# Designing a minibinder against a DUF3144 domain

The chemical problem at this site was to cover two kinds of surface with one small protein. The target, a DUF3144 domain-containing protein from Pseudomonadota, offered a helical face where greasy side chains lay among charged ones, along with an N-terminal loop of similarly mixed character. A binder had to shelter the nonpolar groups while leaving the polar ones with partners or access to water.

Target sequence: MNKDLNFSSNDAIQIQRFAEQSLEEISKRAKEDGMDLLGLHSAICVGAVGWLTNHVGSDRTSEMLTQLAAVIKDSNLEDEVNS

Starting binder, 94 residues: SKPTKKEKRELEKEFKKLLKAVDKIVAEAKKRNGEKNLKFTKKEKREMVKRAEKVLRLARKVRVKKDIVIAKAVKALADGDELLAYMILGYAGQ

Predicted structure:
Amino acid sequence: MNKDLNFSSNDAIQIQRFAEQSLEEISKRAKEDGMDLLGLHSAICVGAVGWLTNHVGSDRTSEMLTQLAAVIKDSNLEDEVNS
Amino acid sequence: SKPTKKEKRELEKEFKKLLKAVDKIVAEAKKRNGEKNLKFTKKEKREMVKRAEKVLRLARKVRVKKDIVIAKAVKALADGDELLAYMILGYAGQ
């Protein structure tokens, strides 16, 4: 996790920590309110993708998401069809 | 079949070497270029890629998902794609 790695600027590490903590808090409150957590995380994901699209463009955002998808698939060791 | 105790120790050793190398390389790059827009020398890129590929091979064999993802993040960093490396690293925390 970020505590074991120092890839980038100190700002990037702090931003990652802030995002993780914020999402955990949002998820806890949403669950207490009876919200569908799958729907919540899907909506947050789409919102973040929209923000990236508006700020770095569709081509760049699509390329990044494609590479992230490949990472997700390649790191799945339990079942080759569960990527 | 099942990873051996020796294979698990080898992965741990190489993963620590990877992290130490990345920490040193990033620190040196920050001194040269400042903390934003990190640029690595060809030698630094080769070292990051070589160590990341070794960790990747071992992590697949020992079946450690976190180390696979982190090794891929280091490869993205070595390619100069800091934003992508950061995104992949965030996935490793899941």

All structures here were modeled, so every effect on binding should be read as a prediction rather than a measurement.

In the starting model, binder helices 3 and 4 lay against the target's helical face, from Met64 to Ser75. Together with binder helix 1, they also met the target's Leu5 and Phe7. Each trial made one or more mutations in the reference, meaning the best design up to that point, and was compared with it.

## The helical face around target Gln67 and Asp74

Trial 1, L84K, gave a poorer predicted binder. Leu84, in binder helix 4, had rested against the target's Gln67. With lysine there, the complex could not be modeled with confidence, so no new contacts could be read. A plausible inference was that a charged amine suited this spot less well than a compact hydrocarbon. Leucine stayed.

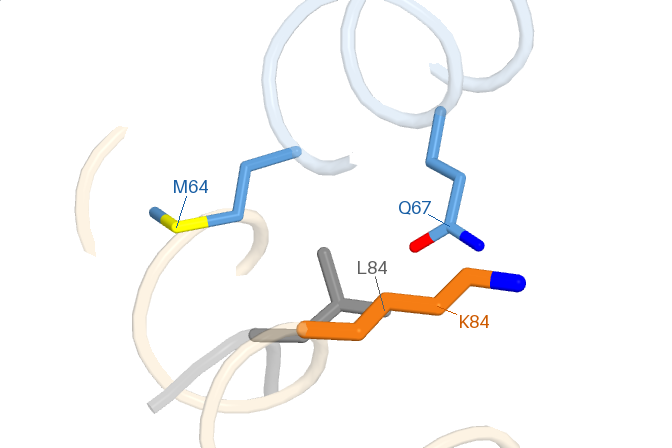
L84K is shown near target Met64 and Gln67, with the old side chain gray, the new one orange and target residues blue, as in all close-ups. These views use one predicted model apiece and draw its polar contacts as dashes; the text counts only contacts that most of the models share.

In trial 2, K72E left predicted binding essentially unchanged. Lys72, in binder helix 3, had touched the target's Val71 and Asp74 and formed a salt bridge with the latter. Glutamate kept the Val71 contact but put a negative charge near Asp74. That a charge reversal cost so little suggested the salt bridge had been worth little, as is common for ion pairs exposed to water. The reference did not change.

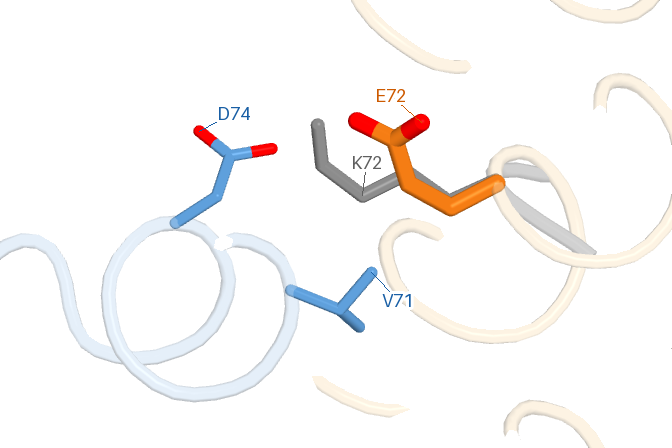
K72E is shown beside target Val71 and Asp74.

Trial 3 tested K72H, which was superior by the score. Histidine also lay against the target's Val71, and it replaced the salt bridge to Asp74 with a hydrogen bond. Elsewhere, binder Lys65 gained contact with target Asn76. Taken with the glutamate result, this suggested that fit mattered more than charge at position 72: an imidazole ring can offer both a nonpolar surface and a hydrogen bond, with less flexibility to give up than lysine. This design became the reference.

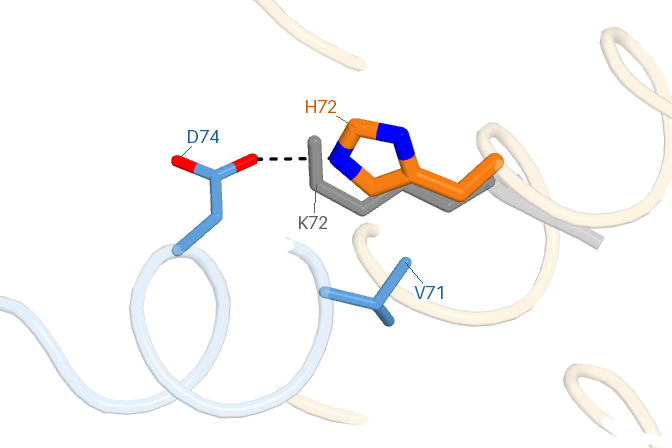
K72H is shown with target Val71 and Asp74.

## Target Ser75, Ser8 and Phe7

Trial 4 combined L38F+L56F+K65Y, and predicted binding was greatly reduced. In a binder loop, Phe38 reached the target's Ser8, where leucine had made no lasting contact. In helix 2, Phe56 pressed against target Asp74, which leucine had only grazed. In helix 3, Tyr65 met target Ser75 and Leu77, whereas lysine had met Ser75 and Asn76.

Binder Ala85 also gained contact with target Phe7, but the salt bridge from binder Arg60 to Asp74 disappeared. Crowding a carboxylate with an aromatic ring while removing a charged partner could have been costly, although no single mutation could be blamed. All three were discarded.

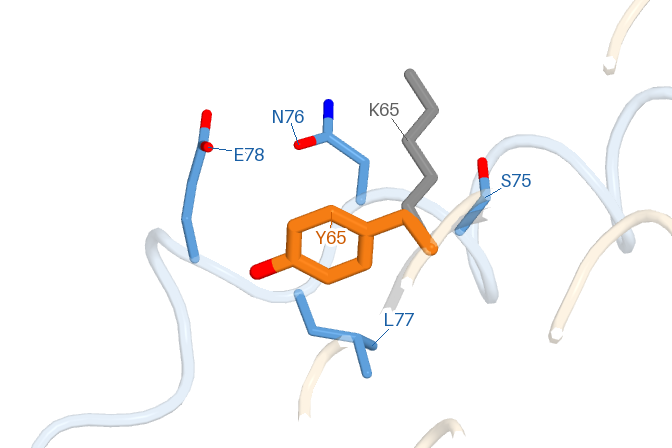
K65Y is shown among target Ser75, Asn76, Leu77 and Glu78.

With Y86N in trial 5, predicted binding improved. Tyr86, in binder helix 4, had leaned on the target's Ser8 and Ala12. The smaller asparagine gave up that packing and hydrogen-bonded to Ser8, while a salt bridge between binder Arg63 and target Glu78 was lost. A short amide apparently suited the serine hydroxyl's surroundings better than a bulky ring did. Asn86 joined His72 in the reference.

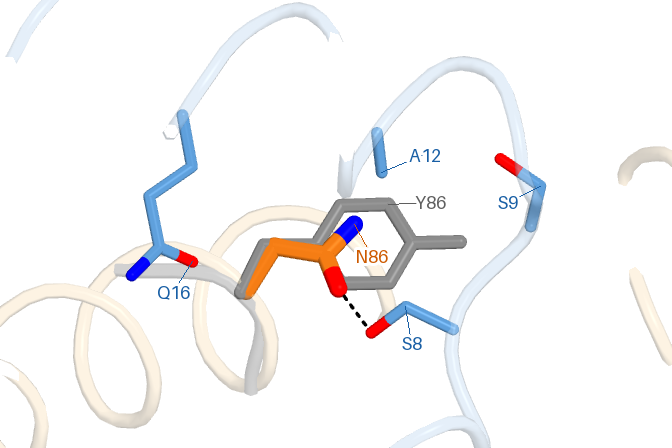
Y86N is shown near target Ser8, Ser9, Ala12 and Gln16.

Trial 6, A73L, was predicted to be harmful. Ala73, in binder helix 3, had only brushed the target's Phe7, and leucine made fuller contact with the ring. Binder Leu19 and Asp23 also gained contacts with Phe7, as did binder Arg63 with target Glu78. However, binder Asn86 lost its hydrogen bond to target Ser8, Met87 left target Leu68, and Leu89 left target Leu5. The larger side chain may have wedged itself in at the expense of helix 4. Alanine was retained.

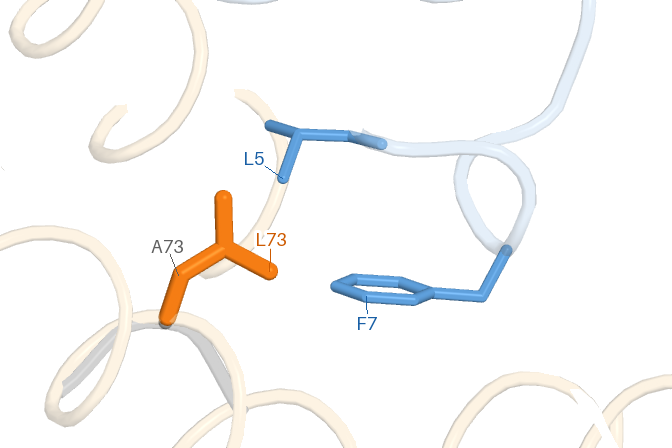
A73L is shown next to target Leu5 and Phe7.

## Binder helices 3 and 4 and their adjoining loops

In trial 7, R63E+I68S+Y91F was far inferior by the score. Binder Arg63, in a loop, had no persistent target contact in the reference. Ile68, in helix 3, had covered target Asp74 and Ser75. Tyr91, in helix 4, had lain against target Leu68 and Ile72 and hydrogen-bonded to Asn76. The variant gave no reliable model of the complex. It had reversed a charge, shrunk a nonpolar side chain and removed a hydroxyl all at once, so the causes could not be separated, and it was set aside.

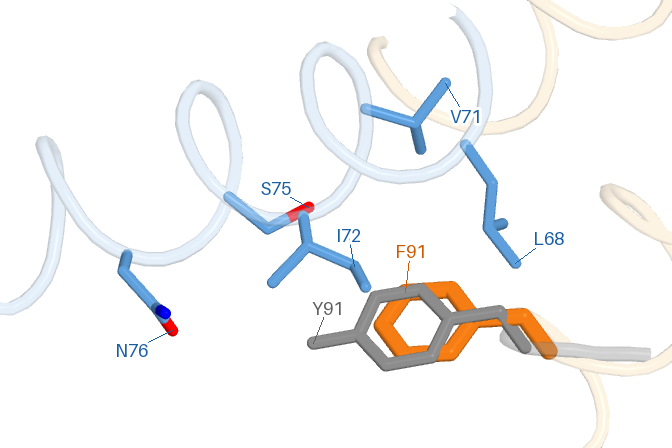
Y91F, one of this trial's mutations, is shown with target Leu68, Val71, Ile72, Ser75 and Asn76.

V69I, in trial 8, was predicted to be harmless. Val69, in binder helix 3, had touched the target's Val71, and isoleucine kept that contact while extending to Ser75. There seemed to be room for an extra carbon but little reward for it. The reference kept valine.

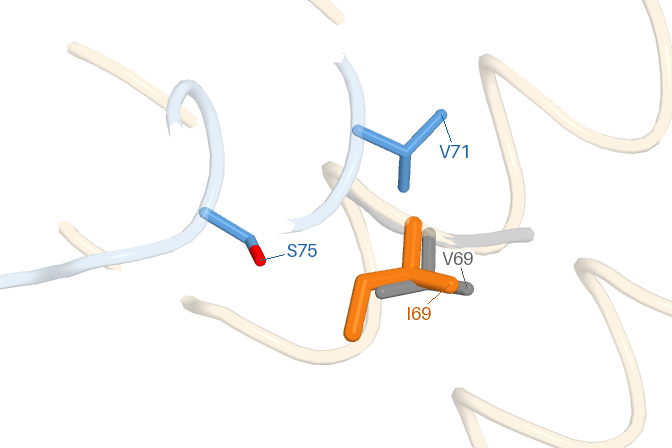
V69I is shown against target Val71 and Ser75.

Trial 9, L56F+A73I+L83I, produced a much poorer predicted binder. In the reference, binder Leu56 and Ala73 had made only glancing contact with target Asp74 and Phe7, respectively, while Leu83 in helix 4 had sat against target Met64. The variant could not be placed on the target with confidence. Added bulk at 56 and 73 echoed trials 4 and 6, and isoleucine's branch near the backbone can be awkward in a helix, but these remained guesses. Nothing was carried forward.

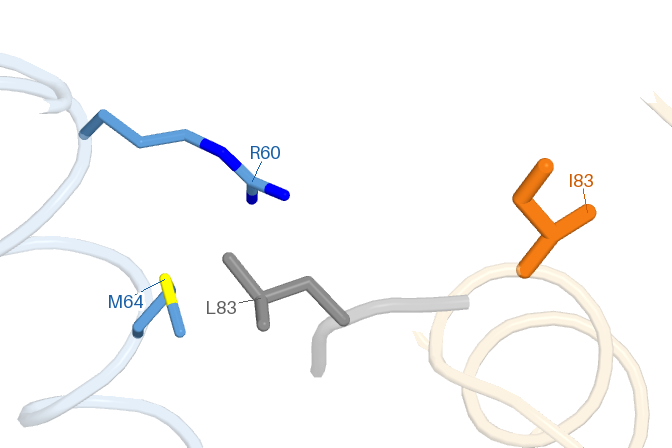
L83I is shown near target Arg60 and Met64, with the variant laid onto the earlier design's pose.

Predicted binding was reduced by Q94M in trial 10. Gln94, the binder's C-terminal residue, had been in marginal contact with the target's Glu20. Met94 instead made a backbone hydrogen bond to target Gln16, which drew nothing from the new side chain. A polar residue may simply have suited this polar edge better, though the contacts did not settle the matter. Glutamine remained.

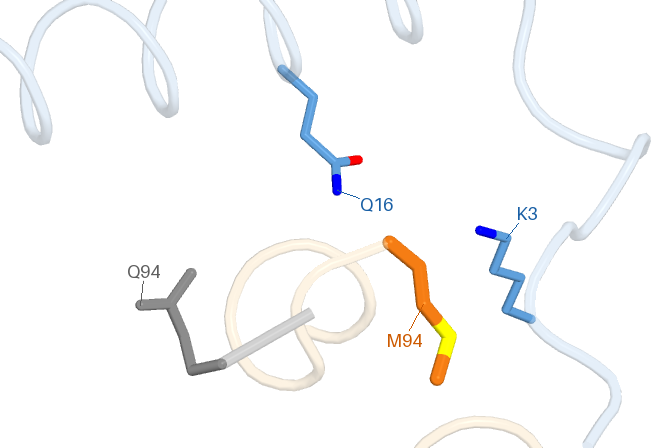
Q94M is shown with target Lys3 and Gln16, with the old binder laid onto the new pose.

## The target's N-terminal loop and the edges of its helical face

Trial 11 introduced L19F and left predicted binding about the same. Leu19, in binder helix 1, had just skimmed the target's Asp4. Phenylalanine lay against both Asp4 and Leu5, and binder Ala85 gained contact with target Phe7. More nonpolar surface beside an aspartate apparently brought no net benefit, and the mutation was not kept.

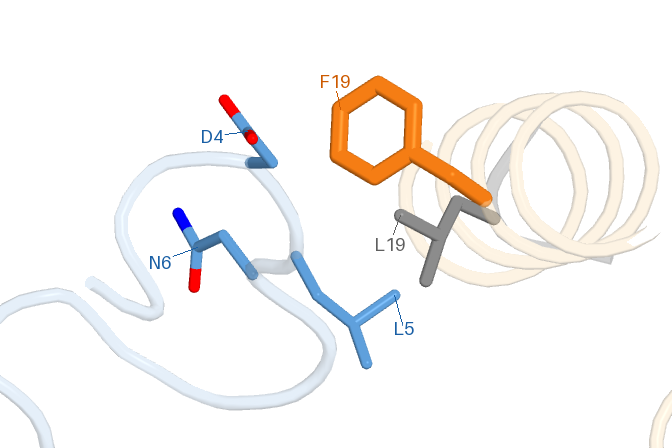
L19F is shown beside target Asp4, Leu5 and Asn6.

Trial 12, R60H+K65M+L89E, was predicted to be very harmful. In binder helix 2, His60 touched target Leu77, whereas arginine had formed a salt bridge with Asp74. Met65 spread from target Ser75 to Asn76 and Leu77. Glu89, in helix 4, still lay against target Leu5 and Phe7, but brought a charge where leucine had offered hydrocarbon.

The binder shifted as a whole. Its Ile68, Val69 and Leu83 lost target Ser75, Val71 and Met64, respectively. Leu83 moved to target Ala12 and Ile15, and binder Glu82 hydrogen-bonded to target Ser9. Burying a carboxylate and breaking the salt bridge were both plausible causes, but neither was isolated. The reference stood.

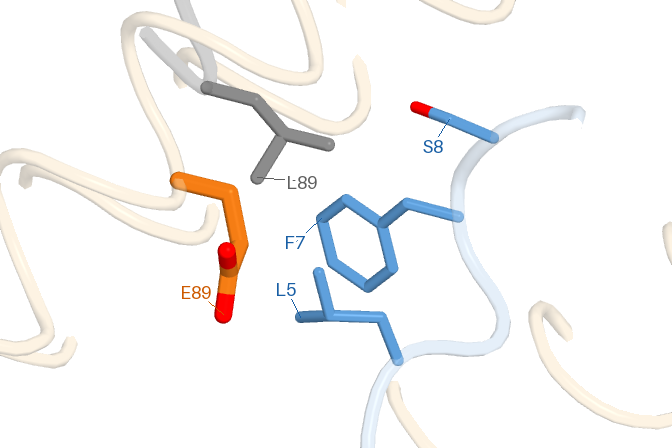
L89E is shown with target Leu5, Phe7 and Ser8.

Trial 13 took Y91F alone, and it was inferior by the score. Binder Phe91 preserved the contacts with target Leu68 and Ile72 but could not hydrogen-bond to Asn76. Since only the hydroxyl had been removed, that group appeared to contribute. The mutation could thus have accounted for part of the larger decline in trial 7. Tyrosine stayed.

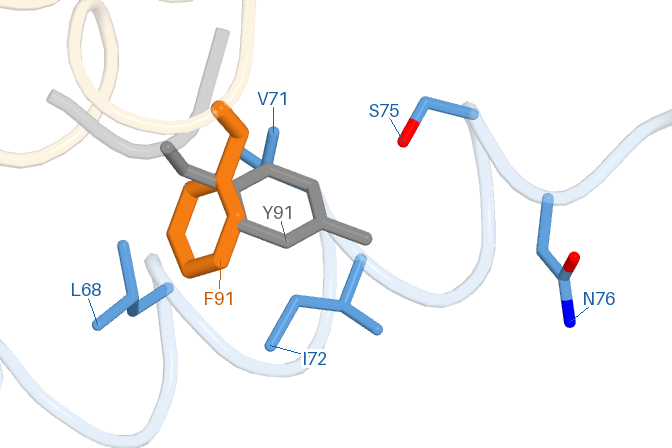
Y91F is shown among target Leu68, Val71, Ile72, Ser75 and Asn76.

In trial 14, I68V made no appreciable difference to predicted binding. Valine in binder helix 3 covered target Asp74 and Ser75 as isoleucine had, suggesting that the extra carbon was dispensable. With no gain, the reference kept isoleucine.

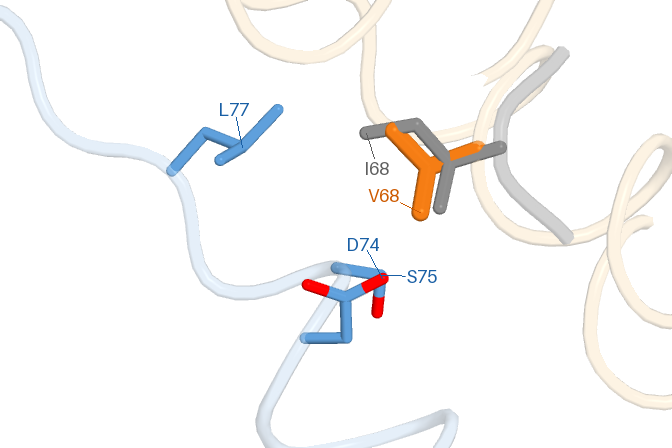
I68V is shown near target Asp74, Ser75 and Leu77.

Trial 15, L19K+K65R+V69I, yielded a better predicted binder. Where binder Leu19 had hardly reached target Asp4, lysine hydrogen-bonded to its backbone and lay against Leu5. Arg65 touched target Leu77 in place of lysine's contact with Ser75, and Ile69 again spanned Val71 and Ser75. In helix 1, binder Glu12 and Phe15 gained target Met1, and Phe15 also reached Lys3. Binder Val22 lost target Phe7, and Leu89 lost Leu5.

Lysine's hydrocarbon stem and polar tip may have matched this mixed loop better than leucine or phenylalanine. V69I had been neutral alone, which pointed toward the other mutations or the combination, without crediting any one. All three entered the reference.

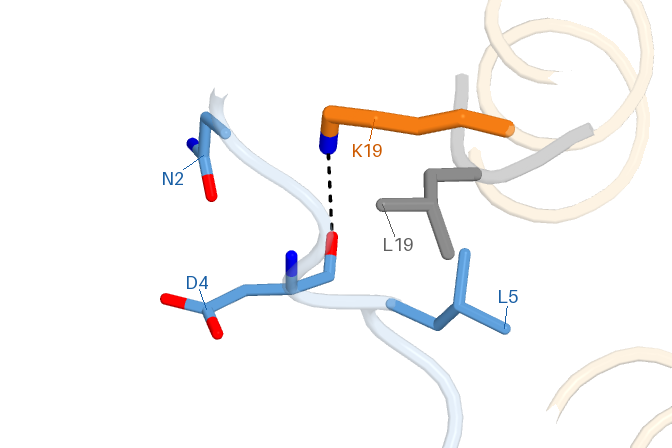
L19K is shown with target Asn2, Asp4 and Leu5.

In trial 16, L83I sharply reduced predicted binding. Binder Leu83 had rested on target Met64, whereas isoleucine met Ala12 and Ile15. Binder Met87 lost target Met64 and Leu68, and binder Ile68 lost Ser75. New contacts from binder Arg65, Lys66 and Asn86 to target Ser75, Lys3 and Ser8, respectively, did not compensate. Because leucine and isoleucine are isomers, shape was the likely cause, with the shifted branch unseating helix 4. This also fitted trial 9. Leucine was kept.

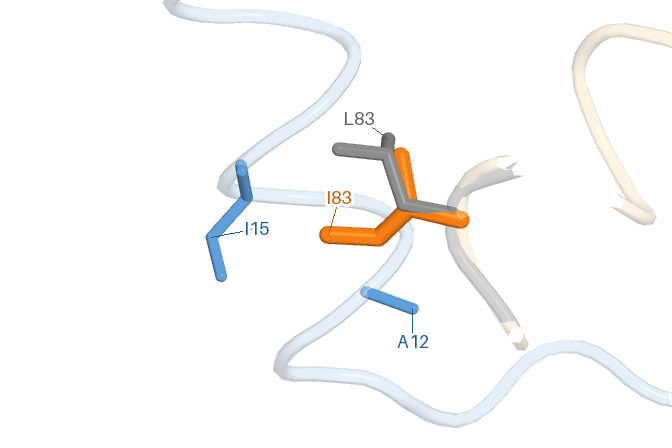
L83I is shown near target Ala12 and Ile15, with the old binder laid onto the new pose.

## The whole interface

The best design overall came from trial 15 and carried L19K+K65R+V69I+K72H+Y86N. It was a far better predicted binder than the starting design, and its interface was modeled with confidence.

Final binder: SKPTKKEKRELEKEFKKLKKAVDKIVAEAKKRNGEKNLKFTKKEKREMVKRAEKVLRLARKVRVRKDIIIAHAVKALADGDELLANMILGYAGQ

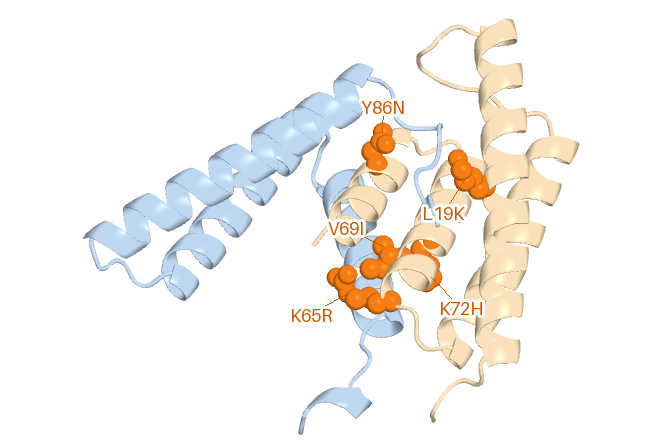
The whole final complex is shown with the target pale blue, the binder pale orange and the side chains that differ from the start as orange spheres.

The predictions favored a nonpolar core of particular shape. Binder Leu83, Leu84, Met87, Ile88 and Tyr91 covered the target's Met64, Gln67, Leu68, Val71 and Ile72, while binder Val26, Leu77, Ala85 and Leu89 surrounded target Phe7. Leucine was preferred at binder positions 83 and 84, and a small residue at 73. Positions 68 and 69 accepted either valine or isoleucine.

Around this core, the predictions favored polar groups with nearby partners: binder His72 and Arg60 at target Asp74, Asn86 at target Ser8, and Gln94 near target Glu20. Tyrosine was preferred to phenylalanine at 91, although its hydrogen bond to target Asn76 was not evident in the final model. Binder Lys19 and Arg65 were supported only as part of a combination.

The changes to avoid, by these predictions, were lysine at binder position 84, isoleucine at 83, added bulk at 73, methionine at 94 and loss of the hydroxyl at 91. Phenylalanine at 56, glutamate at 89 and loss of the Arg60 salt bridge were suspect, but appeared only alongside other changes. Extra contacts were no advantage in themselves, particularly when they came with helix 4 losing its hold on the target's Met64 or Leu68.